# Substitutions in a nanobody against a Thioclava spike base protein

The target was a spike base protein of the RCAP_Rcc01079 family from an unclassified Thioclava.

Target sequence, possibly a single domain: MADDYHGITSLTGPALNGFAIAPDDDADLAQVTRGIYLGQGGDLRVTLAGGQTVTFSNIAAGGIHGLRIRRVWASGTTATEMVGLY

Starting nanobody, numbered sequentially along the chain: QVQLVETGGGLVQAGGSLRLSCAASGNIFGIFLMGWFRQAPGKQRELVAAISSRGYTEYADSVKGRFTISRDNTKGSVYLQMNSLKPEDTAVYYCAALQWRGKYDVESYWGRGTQVTVSS

The two are predicted to dock like this:
Amino acid sequence: MADDYHGITSLTGPALNGFAIAPDDDADLAQVTRGIYLGQGGDLRVTLAGGQTVTFSNIAAGGIHGLRIRRVWASGTTATEMVGLY
Amino acid sequence: QVQLVETGGGLVQAGGSLRLSCAASGNIFGIFLMGWFRQAPGKQRELVAAISSRGYTEYADSVKGRFTISRDNTKGSVYLQMNSLKPEDTAVYYCAALQWRGKYDVESYWGRGTQVTVSS
């Protein structure tokens, strides 16, 4: 459900910059993402660039999701092998 | 280290086709995302297409239906089939890749680019 978040193009910027994400309940990411790659799917709890905290249930691995993420929470996240794209 | 080498660029008339190739060499284990970017004179570099190691693809809106990205799992190569080319597709095309180097270590690589020129 919750399909309103799928309209974002994940790689529209001029560069392919990636950093590995370690979920952290106490810190924002060093960079707000333009997208996120998941090696292993699951739940993904994030604070978006606009400040909203949401959990995406059972998010698929292997592709890029066009999310502008400020923080990836350790609590509520079961997805792994995460790469922020910026 | 990974090295990316693009081939297949050139001069083509509008409506024509080209196929770009990108060969990855060196320690290619762990590459999970490859793609094509382009930069036209006076413009910023932009995404053209990307493909993950699991085969998921993504395209810029401007090329959907005309360009197809594909990969050869056995060679570490990625390809861009460009059909129905327009003068607006004129640019230097760059191959790029992301690689896992460790649990929390990701590295990016870029090729030197190949020129595509579409004449009207």

All structures and outcomes here were computed, and none was checked by experiment.

## Round 1: Arg54→Pro

Arg54→Pro, in the nanobody's CDR2, was predicted to be neutral. Arginine had hydrogen-bonded to the backbone of target Gly39 and rested against target Gly62. Proline kept only the Gly62 contact, suggesting that the hydrogen bond contributed little. The starting design remained the reference, the best design so far.

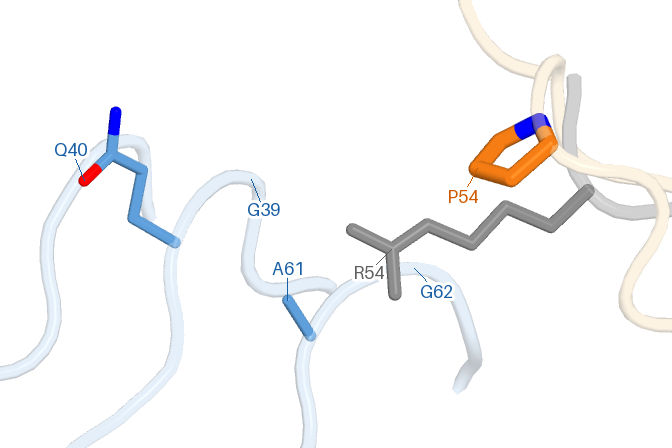
Arg54→Pro near target Gly39 and Gly62, with the old side chain gray, the new one orange and target residues blue. Each close-up shows one of several predicted models, with close polar atoms joined by dashes; the text follows the consensus of the predictions, so the two can differ.

## Round 2: Leu98→Pro

With Leu98→Pro in CDR3, the modelled interface deteriorated sharply. Leucine had lain against target Leu16 and Gly18, whereas the variant could not be placed reliably. Proline has less reach and restricts the backbone, and either property could have been responsible.

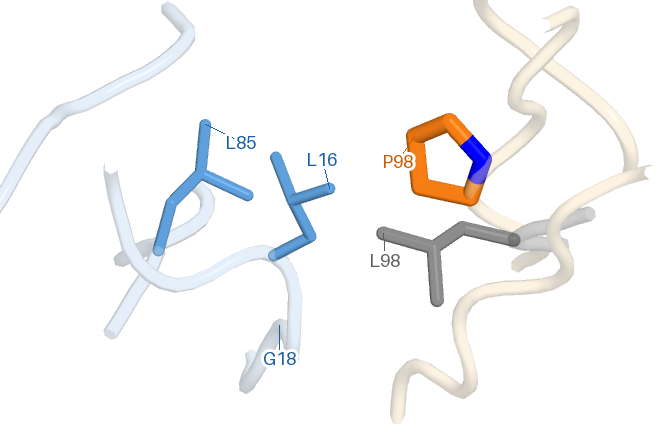
Leu98→Pro beside target Leu16, Gly18 and Leu85.

## Round 3: Phe32→Tyr

The CDR1 substitution Phe32→Tyr was predicted to be strongly deleterious. Phenylalanine had packed against target Tyr37 and Val83, and no dependable binding arrangement emerged with tyrosine. The only addition was a hydroxyl, so this hydrophobic patch may have lacked the room or the polar partner to accept it.

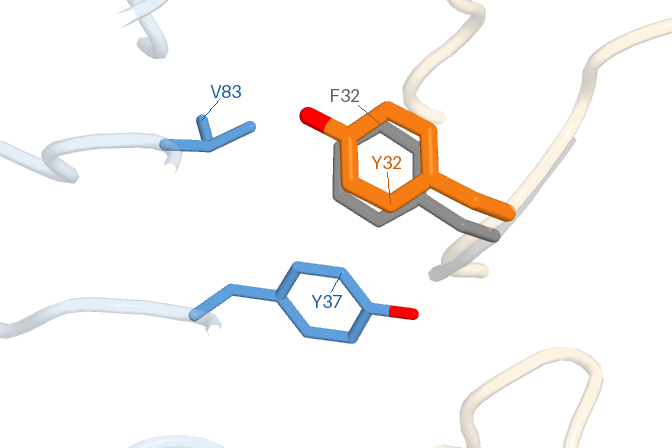
Phe32→Tyr with target Tyr37 and Val83.

## Round 4: Phe32→Met

The modelled interface also deteriorated with Phe32→Met, though less severely. The variant's placement was too uncertain to tell whether it still touched target Tyr37 and Val83. Methionine is hydrophobic, but its flexible chain was probably a poor replacement for a flat, rigid ring.

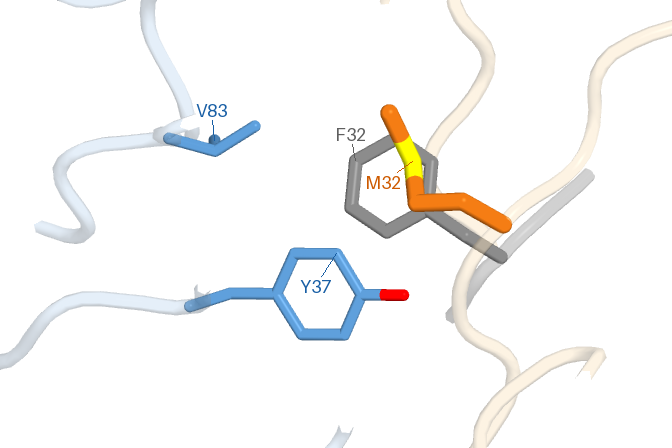
Phe32→Met next to target Tyr37 and Val83.

## Round 5: Leu98→Trp

Leu98→Trp was computed to be highly deleterious. Leucine's fit against target Leu16 and Gly18 gave way to a complex with no well-defined geometry. The indole may simply have been too bulky for this part of CDR3.

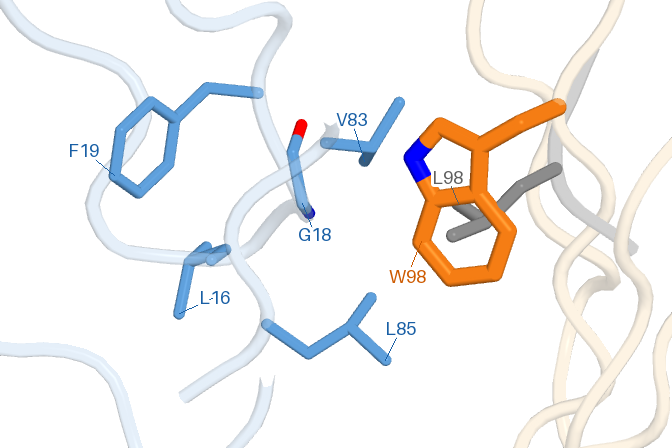
Leu98→Trp among target Leu16, Gly18, Phe19, Val83 and Leu85.

## Round 6: Leu98→Met

Leu98→Met left the quality of the modelled interface essentially unchanged. Methionine preserved the contacts with target Leu16 and Gly18 and also reached Leu85. Nearby, nanobody Ser108 gained a hydrogen bond to the target's Leu16 backbone, while nanobody Val106 lost contact with target Ala20. A nonpolar chain of roughly leucine's size thus seemed acceptable, but it brought no net gain and was not kept.

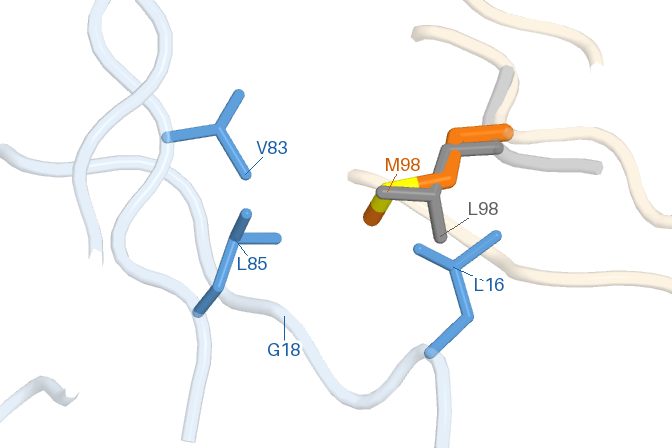
Leu98→Met with target Leu16, Gly18, Val83 and Leu85.

## Round 7: Ser52→Thr

With Ser52→Thr in CDR2, the modelled interface improved. Serine had offered only a hydrogen bond to the backbone of target Gly62. Threonine retained that bond and added packing against target Tyr37, Gly62 and Ile64. Its extra methyl group probably filled a small nonpolar space while leaving the hydroxyl free to bond.

Elsewhere, nanobody Trp100 picked up target Met82, and nanobody Glu58 lost its hydrogen bond to target Ser10. The Thr52 variant became the reference.

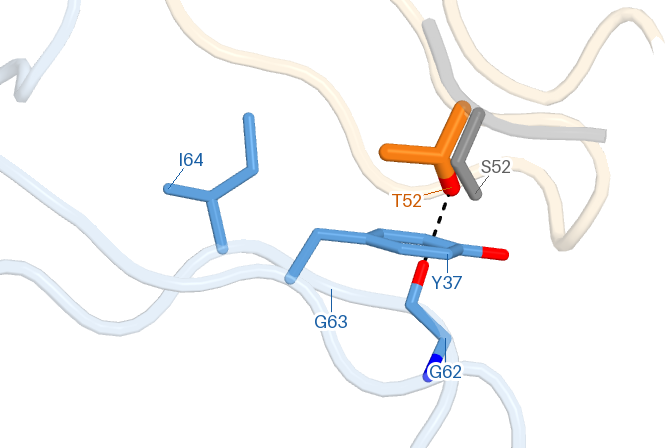
Ser52→Thr beside target Tyr37, Gly62, Gly63 and Ile64.

## Round 8: Ser108→Glu

Ser108→Glu, in CDR3, was predicted to be beneficial. Serine had only grazed target Leu16, whereas glutamate lay against it and hydrogen-bonded to the backbone of both Leu16 and Asn17. The longer side chain apparently bridged the gap to this loop, where a carboxylate could accept bonds from backbone amides without needing a positively charged partner.

Nanobody Ala96 and Leu98 also gained contacts with target Leu16 and Gly18, respectively, while nanobody Trp110 lost its contact with Leu16. The new reference carried both Thr52 and Glu108.

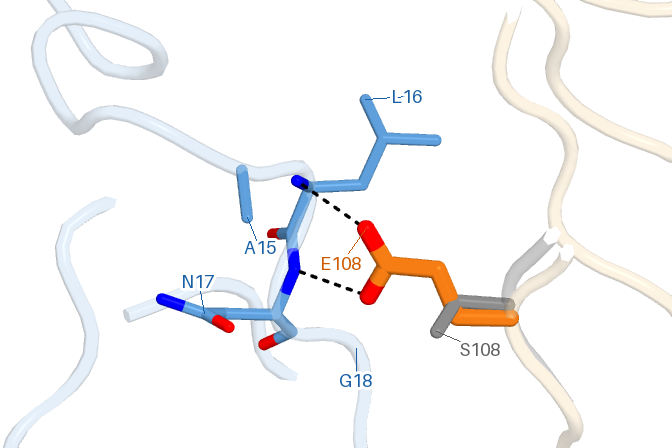
Ser108→Glu alongside target Ala15, Leu16, Asn17 and Gly18.

## Round 9: Leu98→Arg

A large deterioration of the modelled interface followed Leu98→Arg. Leucine had covered target Leu16 and Gly18, but the arginine variant had no trustworthy placement. Burying a long, charged side chain against this largely nonpolar surface was probably costly.

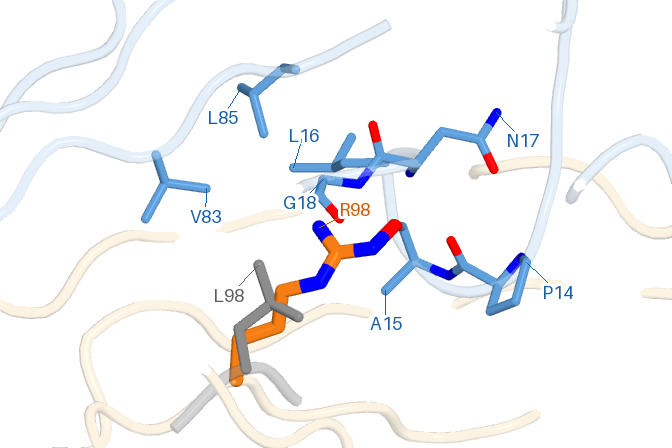
Leu98→Arg near target Pro14 through Gly18, Val83 and Leu85.

## Round 10: Ala96→Phe

In the prediction, Ala96→Phe at the base of CDR3 was strongly deleterious. Both side chains touched target Leu16, but the surrounding contacts shifted. Nanobody Leu33 lost target Leu16, and framework residues Phe37 and Arg45 lost their packing and backbone hydrogen bond, respectively, with target Pro14. A new contact between nanobody Ala60 and target Thr12 did not compensate. The large ring seemed to wedge apart surfaces that alanine had allowed to meet.

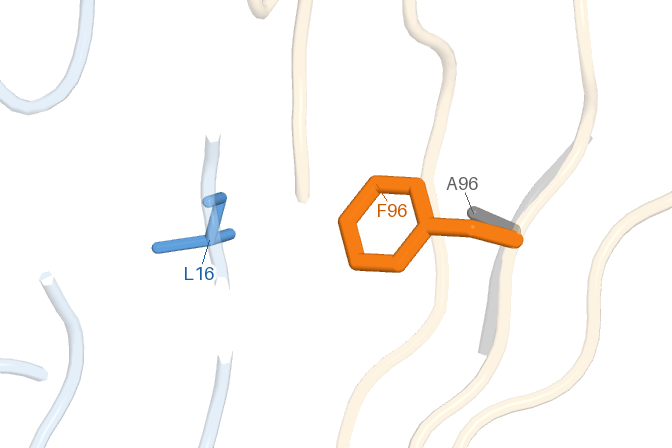
Ala96→Phe next to target Leu16.

## Round 11: Phe32→Trp

Phe32→Trp made the modelled interface deteriorate severely. Where phenylalanine had fitted against target Tyr37 and Val83, tryptophan left the binding mode unresolved. Together with the tyrosine and methionine results, this suggested a need for phenylalanine's particular size and shape, since neither aromatic nor hydrophobic character was enough.

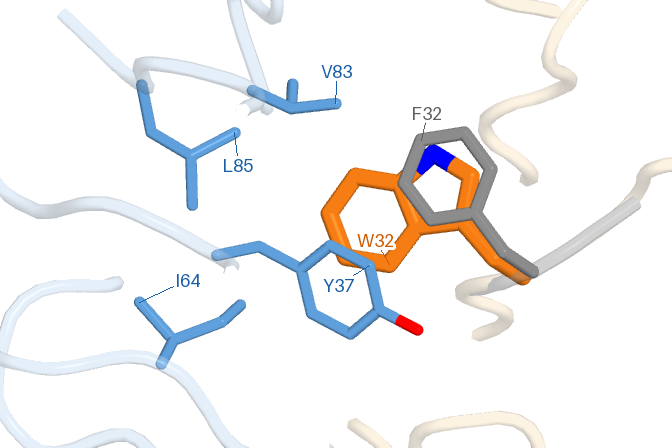
Phe32→Trp among target Tyr37, Ile64, Val83 and Leu85.

## Round 12: Trp100→Ile

The CDR3 substitution Trp100→Ile was predicted to be highly deleterious. Tryptophan had spread across target Ala20, Glu81, Met82 and Val83. Isoleucine kept only Val83 and gained target Tyr37, which nanobody Thr52 no longer touched. Although nanobody Val106 picked up target Gly18, the compact side chain apparently could not replace the indole's broad coverage.

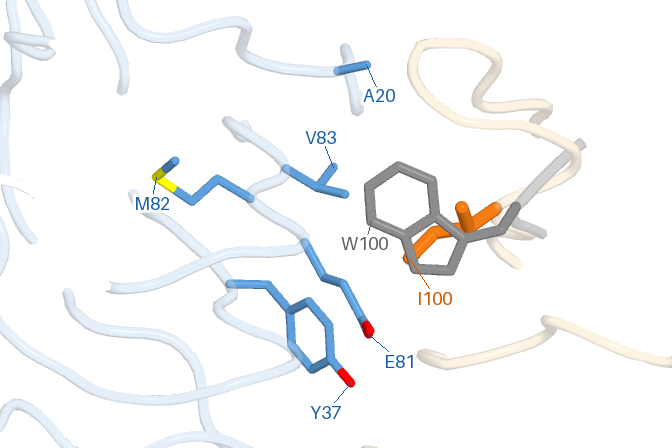
Trp100→Ile with target Ala20, Tyr37, Glu81, Met82 and Val83.

## Round 13: Thr52→Ile

After Thr52→Ile, the modelled interface deteriorated greatly. Isoleucine still met target Tyr37 and Ile64 but lost both the packing and the hydrogen bond at Gly62. Nanobody Leu33, Phe37 and Ala96 also lost target Ile64, Ala15 and Leu16, respectively, while nanobody Arg45 gained packing against target Pro14. The hydroxyl shared by serine and threonine probably anchored CDR2, though isoleucine's extra bulk may also have mattered.

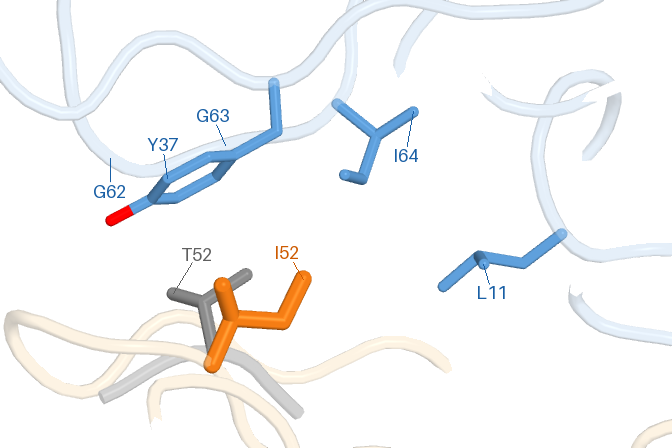
Thr52→Ile near target Leu11, Tyr37, Gly62, Gly63 and Ile64.

## Round 14: Val106→Ala

Val106→Ala, in CDR3, came out as strongly deleterious in the prediction. Valine had sat against target Ala20, which alanine hardly reached. Removing two methyl groups may have left a gap, but this one weakened contact did not fully explain so large an effect.

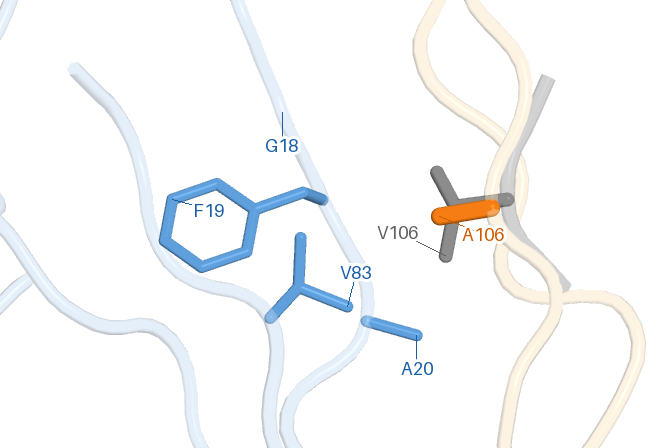
Val106→Ala beside target Gly18, Phe19, Ala20 and Val83.

## Round 15: Leu98→Gln

Leu98→Gln was predicted to be deleterious. Glutamine stayed in contact with target Leu16 but lost Gly18. It is similar in length to the tolerated methionine, so its polar amide was the likely drawback. Its moderate size and lack of charge may explain why it cost less than arginine.

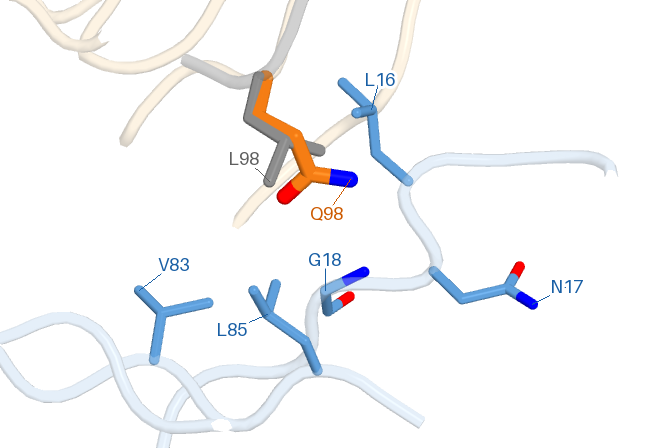
Leu98→Gln with target Leu16, Asn17, Gly18, Val83 and Leu85.

## Round 16: Leu33→Thr

The modelled interface deteriorated steeply with Leu33→Thr in CDR1. Leucine had spanned target Leu16 and Ile64, linking two separate loops, and without it the nanobody's position became uncertain. The shorter, more polar threonine probably could not bridge those hydrophobic side chains.

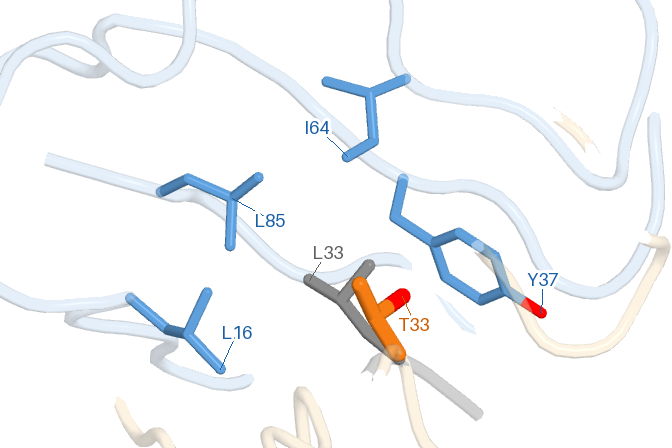
Leu33→Thr, overlaid on the earlier design's pose, with target Leu16, Tyr37, Ile64 and Leu85.

## The final design and what the predictions favored

The best design was the reference from round 8, combining Ser52→Thr and Ser108→Glu. Its predicted interface was much better than the starting one, although confidence in it was moderate.

Final nanobody: QVQLVETGGGLVQAGGSLRLSCAASGNIFGIFLMGWFRQAPGKQRELVAAITSRGYTEYADSVKGRFTISRDNTKGSVYLQMNSLKPEDTAVYYCAALQWRGKYDVEEYWGRGTQVTVSS

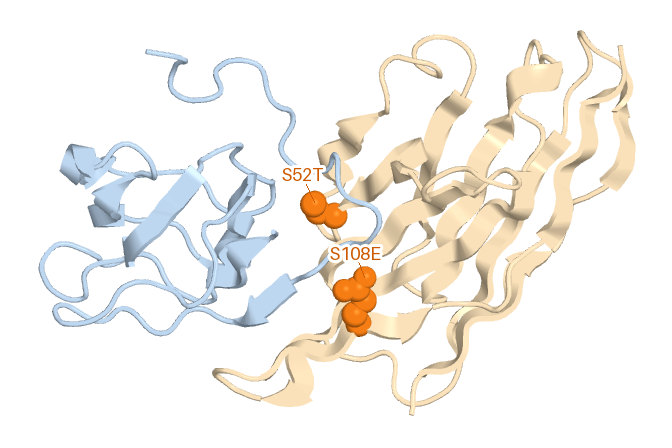
The whole final complex, with the target pale blue, the nanobody pale orange and the substituted Thr52 and Glu108 side chains as orange spheres.

The predictions favored close hydrophobic packing around target Leu16, supplied by nanobody Leu33, framework Phe37, a small Ala96 and a medium-sized nonpolar residue at 98, either leucine or methionine. Rings were preferred at two other nanobody positions: Phe32 against target Tyr37 and Val83, and Trp100 across target Ala20 and Glu81 through Val83, with nanobody Val106 also covering Ala20.

The favored polar side chains packed against the target while bonding to its backbone, Thr52 at target Gly62 and Glu108 at target Leu16 and Asn17. Nanobody position 54 looked more forgiving, on the evidence of one substitution.

In the nanobody, the predictions argued against replacing Phe32, adding large rings at 96 or 98, putting proline or a polar or charged residue at 98, shrinking the side chains at 33, 100 or 106, and giving up the hydroxyl at 52.